# Side-chain replacements in a nanobody against a halobacterial zinc finger protein

The nanobody covers a largely helical surface of a small CPxCG-related zinc finger protein from Halobacteria. A short loop and the C-terminal helix expose leucines there, bordered by arginines and glutamines. Nothing here is measured: the structures and all effects on binding are computed predictions.

Target sequence: MNCPHCQTPLLRFPVADEWRPHLPEDSPGAAICPTCLTLEPDPDPPSTTPDFGEIGEPFPEGEAAVPMAVAIGLLDSLALNRAEISELFAAVEEAGTDPLLVLDRLATTGGVDSRVDLQGRRQQLEQLLE

Starting nanobody: QVQLVETGGGLVQAGGSLRLSCAASGNISILLIMGWFRQAPGKQRELVAAIIGYDDPEYADSVKGRFTISRDNTKGSVYLQMNSLKPEDTAVYYCAAIKIGNNGGDFDYWGRGTQVTVSS

Predicted complex (target, then binder):
Amino acid sequence: MNCPHCQTPLLRFPVADEWRPHLPEDSPGAAICPTCLTLEPDPDPPSTTPDFGEIGEPFPEGEAAVPMAVAIGLLDSLALNRAEISELFAAVEEAGTDPLLVLDRLATTGGVDSRVDLQGRRQQLEQLLE
Amino acid sequence: QVQLVETGGGLVQAGGSLRLSCAASGNISILLIMGWFRQAPGKQRELVAAIIGYDDPEYADSVKGRFTISRDNTKGSVYLQMNSLKPEDTAVYYCAAIKIGNNGGDFDYWGRGTQVTVSS
Repeated sequence: MNCPHCQTPLLRFPVADEWRPHLPEDSPGAAICPTCLTLEPDPDPPSTTPDFGEIGEPFPEGEAAVPMAVAIGLLDSLALNRAEISELFAAVEEAGTDPLLVLDRLATTGGVDSRVDLQGRRQQLEQLLE
Repeated sequence: QVQLVETGGGLVQAGGSLRLSCAASGNISILLIMGWFRQAPGKQRELVAAIIGYDDPEYADSVKGRFTISRDNTKGSVYLQMNSLKPEDTAVYYCAAIKIGNNGGDFDYWGRGTQVTVSS
């Protein structure tokens, strides 16, 4: 399964039932491009989560990883997804990670070539979520 | 204390063009996102296009490449240029806006709507 924009192999992961309503399409899993951060539905995901460190060193491990990956994928539309992003960010915070700091560090480390302006999204989210 | 007023709707033949305008008045400095929704009879209201700030547009897949949203930096007006119109684009079009600090699901302000009818 390759990214439709970058042709990079996607990081495929299962999505727990509690986060499936946050996906753009109802599916048992999702896949994220480690280069451009595009999120795709995955109707037949693997049973275990991948090494999200392939996105970059700032990306969280553990319980924060999947909600952070889904939230990043939803950044392509703040007009439609801000409530879902807010709930996912709350879960990331409960798991001990600062999601806005993750965005800021991903934007500055240079390993990611996101299709959205991560610095811009970080600033816009502060205005919307505060 | 924000009012949104749409103009530019009307009847047009398939393949034609229309330009919708949304005039915003009141405390417009708090508006972060402005956009256009549409609702056809018997259907749910759907986002057509939105613009974050003045230069960061988003589009529904069904209108990409045909519609262009823009926002005037000086007046805060929002426009929707609609080209290559299809009968499926027939709907009431609503201007809507989100203020700073809104992390909910709904837009804060709505216009009254303007009818767009595309004849075959």

Residues are numbered sequentially along each chain, without an antibody numbering scheme. Every replacement is in the binder, and each variant is made from, and compared with, the best design so far.

## I98→R and D106→K

In CDR3, I98 packs against target R82, while the backbone of D106 hydrogen-bonds to it. With both replaced, predicted binding is greatly reduced. No reliable pose emerges, perhaps because the added positive charges repel R82, though neither replacement is isolated. The starting design stays.

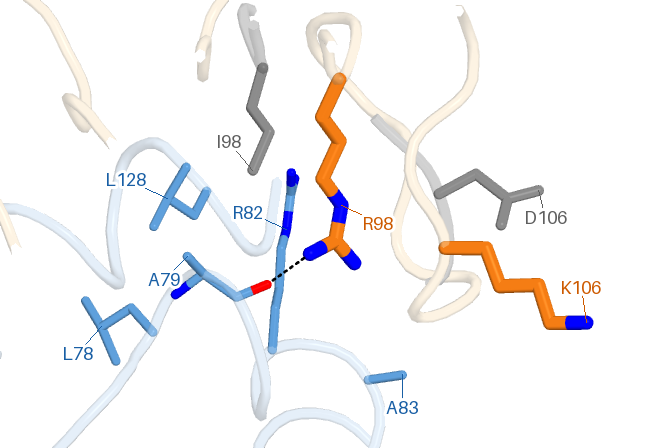
I98→R and D106→K near target A79, R82 and L128, with old side chains gray, new ones orange and target residues blue. Here and below, any dashes link polar atoms that lie close in one sampled model; only those that persist from model to model count as bonds in the text.

## F107→I

F107, also in CDR3, rests against target A79. Isoleucine improves predicted binding and is carried forward. I107 only grazes R82, but binder I98 now reaches A79, so the smaller side chain may let the loop settle differently. The gain comes despite binder K64 approaching the like-charged target R115.

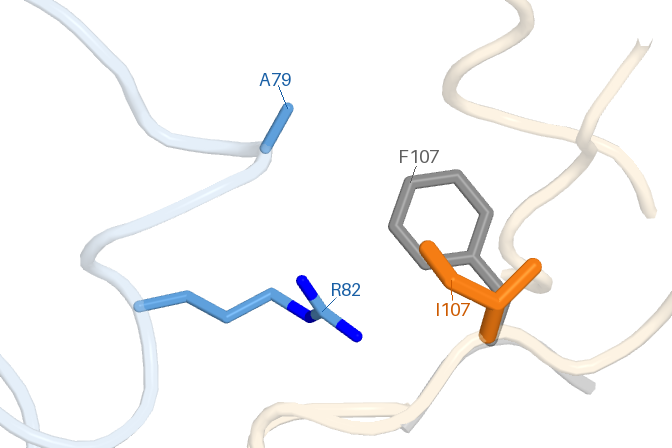
F107→I with target A79 and R82.

## L31→I

L31 in CDR1 has no persistent contact with the target. Predicted binding is essentially unchanged. Isoleucine makes no lasting contact either, as might be expected of a conservative exchange away from the interface, and leucine stays.

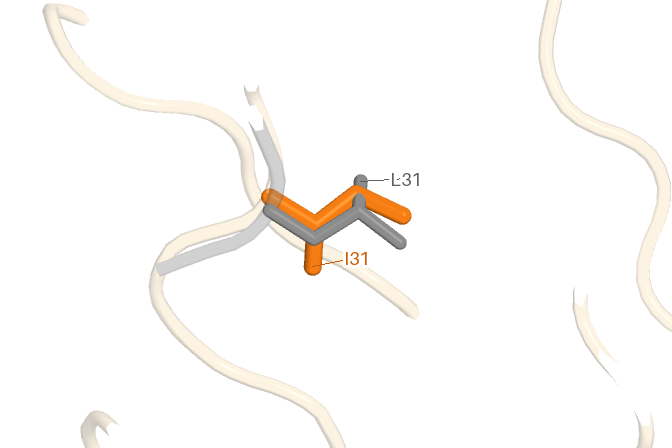
L31→I, with no target residue close enough to draw.

## G104→L

G104 in CDR3 only brushes target A83. With leucine, predicted binding is improved, and this becomes the best design so far. L104 packs against target S86, L128 and L129, probably burying greasy surface that glycine cannot cover.

The pose also shifts. Binder E58 gives up its hydrogen bond to target S77 for one to the L80 backbone and gains packing on L78 and A79. Binder I33 leaves L78, and K64 moves away from target R115.

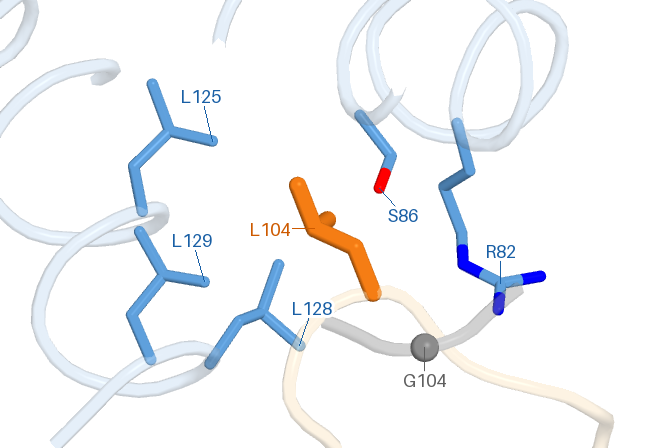
G104→L near target S86, L128 and L129, with the old binder laid onto the new pose.

## L32→Y

L32 in CDR1 lies against target Q127 and L128. Tyrosine reduces predicted binding sharply and is dropped. Y32 holds no steady contact, binder E58 loses its packing on target L80, and binder N102 loses a hydrogen bond to R82. The larger, more polar ring seems to suit this spot poorly.

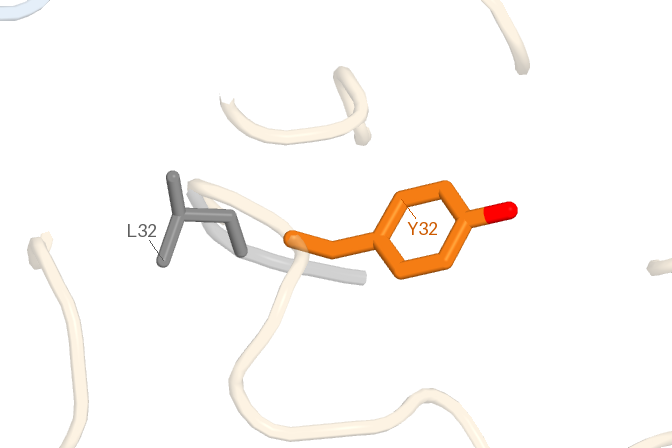
L32→Y, with the old binder laid onto the new pose and no target residue near enough to draw.

## I98→G

This variant removes the I98 side chain, which packs on target R82. Predicted binding is greatly reduced, so isoleucine stays. The complex has no dependable pose; glycine probably leaves a gap and loosens the base of CDR3.

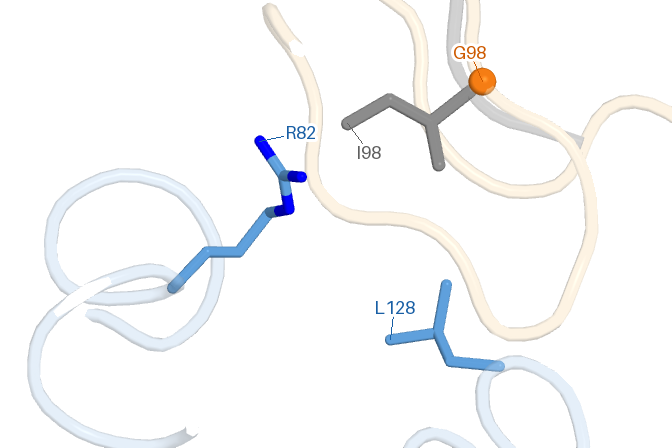
I98→G near target R82 and L128, with the variant laid onto the earlier design's pose.

## L32→Y and N103→R

L32 contacts target Q127 and L128, and N103 in CDR3 forms a backbone-to-backbone hydrogen bond with L128. The pair brings a large reduction in predicted binding and is discarded. Y32 now packs on Q124, Q127 and L128, while R103 merely skims S86, L128 and L129. Although binder L47 gains contact with target A79, E58 and N102 suffer the same losses as with tyrosine alone, which points toward Y32.

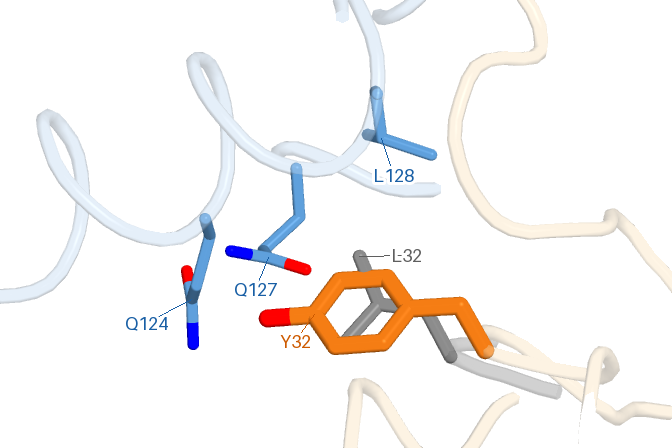
L32→Y with target Q124, Q127 and L128.

## N103→W and D106→E

N103 bonds to the backbone of target L128, and D106 by now only grazes R82. Predicted binding is reduced, and neither replacement is kept. E106 remains peripheral, whereas W103 spreads over target L78, R82, I85, S86, L125, L128 and L129. Binder L104 loses L128 and L129, so tryptophan may simply displace a useful neighbor, though E106 could also contribute.

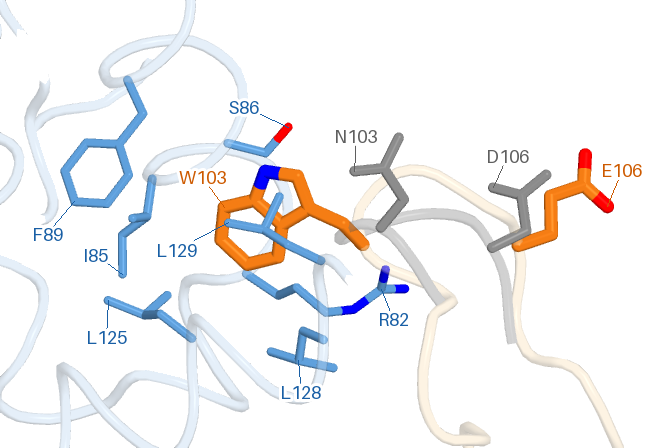
N103→W and D106→E near target R82, I85, S86, L125, L128 and L129.

## N103→R

Here only N103, with its backbone bond to target L128, is replaced. Predicted binding is about the same, and asparagine is retained. R103 preserves that bond and adds one to the L129 backbone, without evident benefit. This tolerance further implicates tyrosine in the earlier pair.

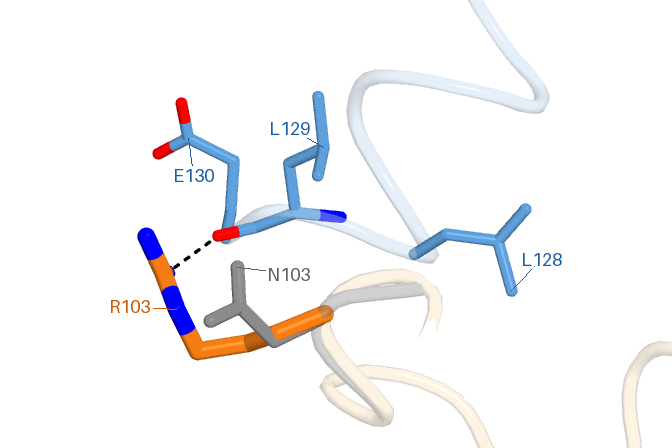
N103→R with target L128, L129 and E130.

## I52→K

I52 in CDR2 packs against target L78, A79 and Q124. With lysine, predicted binding is severely reduced, and isoleucine stays. No trustworthy pose is found, plausibly because a positive charge is forced onto a largely nonpolar patch near target R121.

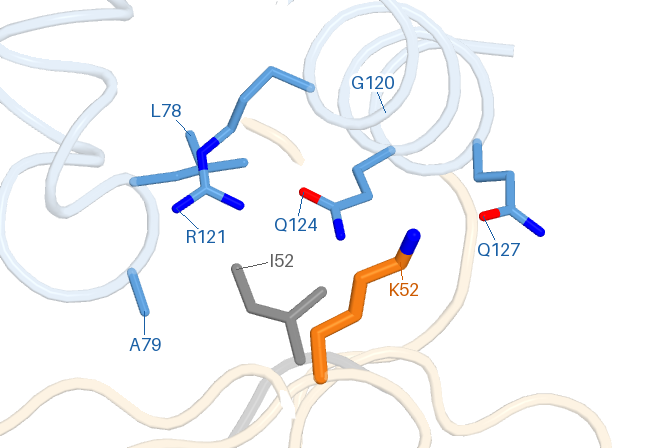
I52→K near target L78, A79, R121 and Q124, with the variant laid onto the earlier design's pose.

## L104→F and I107→F

L104 covers target S86, L128 and L129, while I107 has only marginal contact with R82. The two phenylalanines improve predicted binding, and both are carried forward. F104 keeps the leucine's contacts and extends to R82 and L125, while the restored F107 packs on R82. The rings probably cover the leucine patch and the arginine's flank more fully, but their contributions cannot be separated.

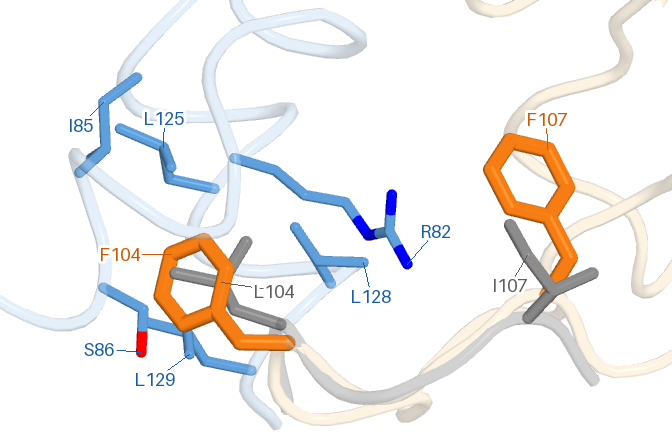
L104→F and I107→F with target R82, S86, L125, L128 and L129.

## N103→R alongside F104

N103 still bonds to the backbone of target L128, but now has phenylalanine as its neighbor. In this setting arginine reduces predicted binding and is not kept. R103 retains the bond, adds one from its backbone to R82, and packs on L128 and L129, both of which F104 loses. A long side chain at 103 can apparently compete with 104 for this surface.

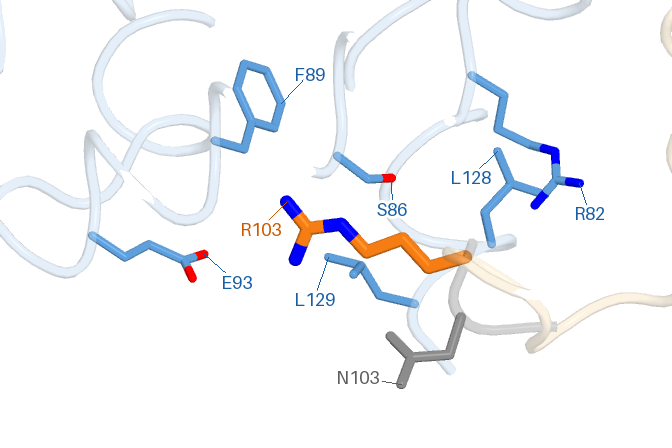
N103→R near target R82, S86, L128 and L129.

## L32→Y and N103→R alongside F104

The pair again replaces L32, on target Q127 and L128, and N103, bonded to the L128 backbone. Predicted binding is strongly reduced, and the best design so far stands. Y32 contacts Q124, Q127 and L128, while R103 lies on L125, L128 and L129 and again displaces F104 from the last two. The loss exceeds that with arginine alone, suggesting a further cost from tyrosine.

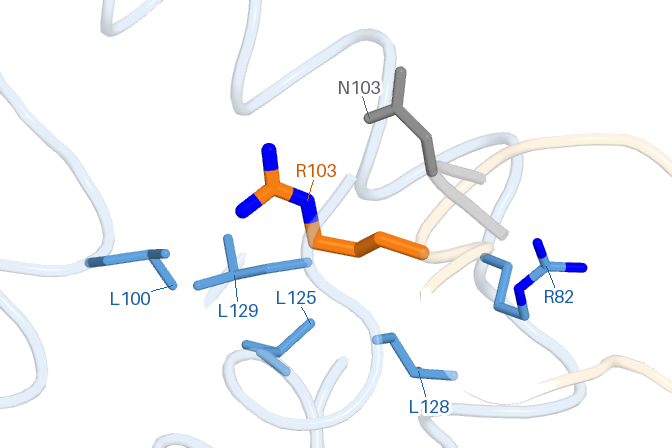
N103→R near target R82, L125, L128 and L129.

## I33→M and N102→Q

I33 in CDR1 packs on target A79, and N102 in CDR3 bonds backbone to backbone with L128. Together the replacements greatly reduce predicted binding, and both are dropped. M33 still reaches A79, but Q102 only brushes L128, L129 and E130. Binder N103 also loses its bond to L128, and I98 leaves R82. CDR3 appears unseated, though either replacement could be responsible.

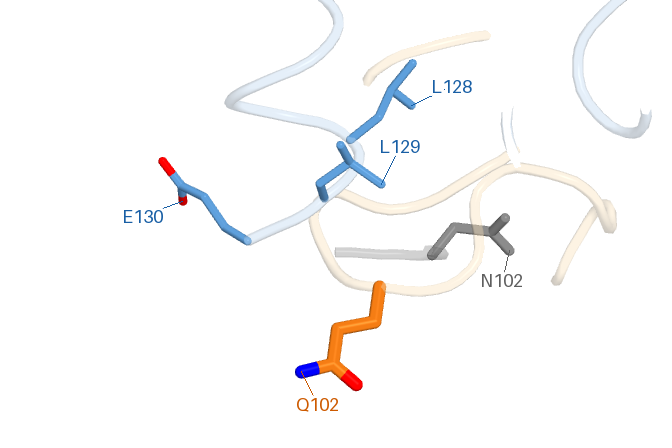
N102→Q near target L128, L129 and E130, with the old binder laid onto the new pose.

## E58→M

E58 in CDR2 lies along target S77 to L80, hydrogen-bonds to the backbone of L78, A79 and L80, and forms a salt bridge with R121. Methionine causes a large reduction in predicted binding, so glutamate stays. No credible pose remains, probably because a side chain of similar length cannot replace the carboxylate's charge and hydrogen bonds.

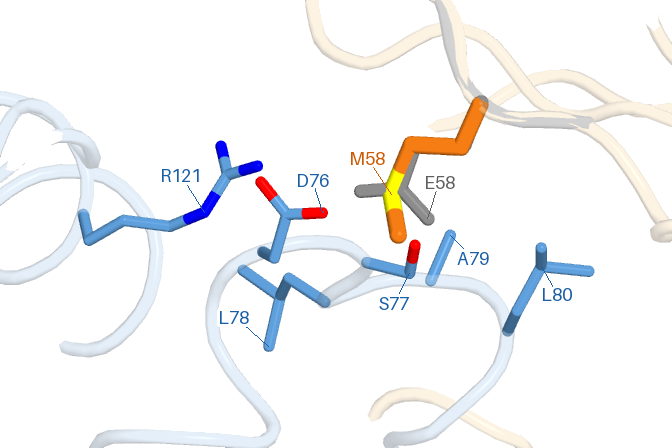
E58→M near target S77, L78, A79, L80 and R121, with the variant laid onto the earlier design's pose.

## D106→S

D106 makes only glancing contact with target R82. With serine, predicted binding is greatly reduced, and aspartate is retained. The backbones of S106 and N102 bond to R82, and binder N103 to target S86. However, binder E58 shifts toward target S77, losing its packing on L78 and A79 and its bond to the L80 backbone. Negative charge near R82 may help hold the pose, but the local contacts do not explain so large a loss.

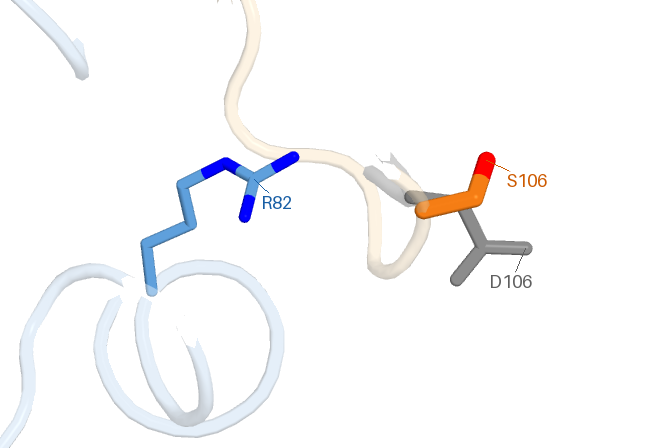
D106→S near target R82, with the old binder laid onto the new pose.

## The resulting design

The best design overall comes from L104→F with I107→F. Since position 107 returns to its original residue, the only net replacement is G104→F. Predicted binding is greatly improved over the start, and the interface is modelled with confidence.

Final nanobody: QVQLVETGGGLVQAGGSLRLSCAASGNISILLIMGWFRQAPGKQRELVAAIIGYDDPEYADSVKGRFTISRDNTKGSVYLQMNSLKPEDTAVYYCAAIKIGNNFGDFDYWGRGTQVTVSS

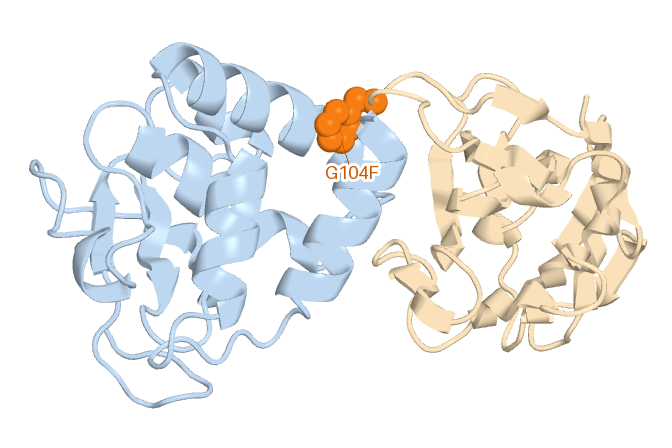
The final complex, with the target pale blue, the binder pale orange and the side chain that differs from the start as orange spheres.

## What the target asks of a binder

The predictions favor a large hydrophobic side chain at binder position 104, covering target L125, L128 and L129 beside R82 and S86. Leucine serves, and phenylalanine does better when paired with F107. They also favor aliphatic residues at 32, against target Q127 and L128; at 52, against L78, A79 and Q124; and at 98, against R82.

Acidic residues complete the interface. Binder E58 grips the backbone of target L78 to L80 and, with binder D56 (never varied), pairs with R121, while aspartate is preferred over serine at 106. The backbone of binder residues 101 to 103 bonds to target Q127 and L128, an arrangement best left undisturbed.

The predictions argue against lysine at 52, added positive charges around target R82, tyrosine at 32, glycine at 98, loss of the carboxylate at 58, and bulk at 103 that displaces 104. New contacts offer little when they cost established ones.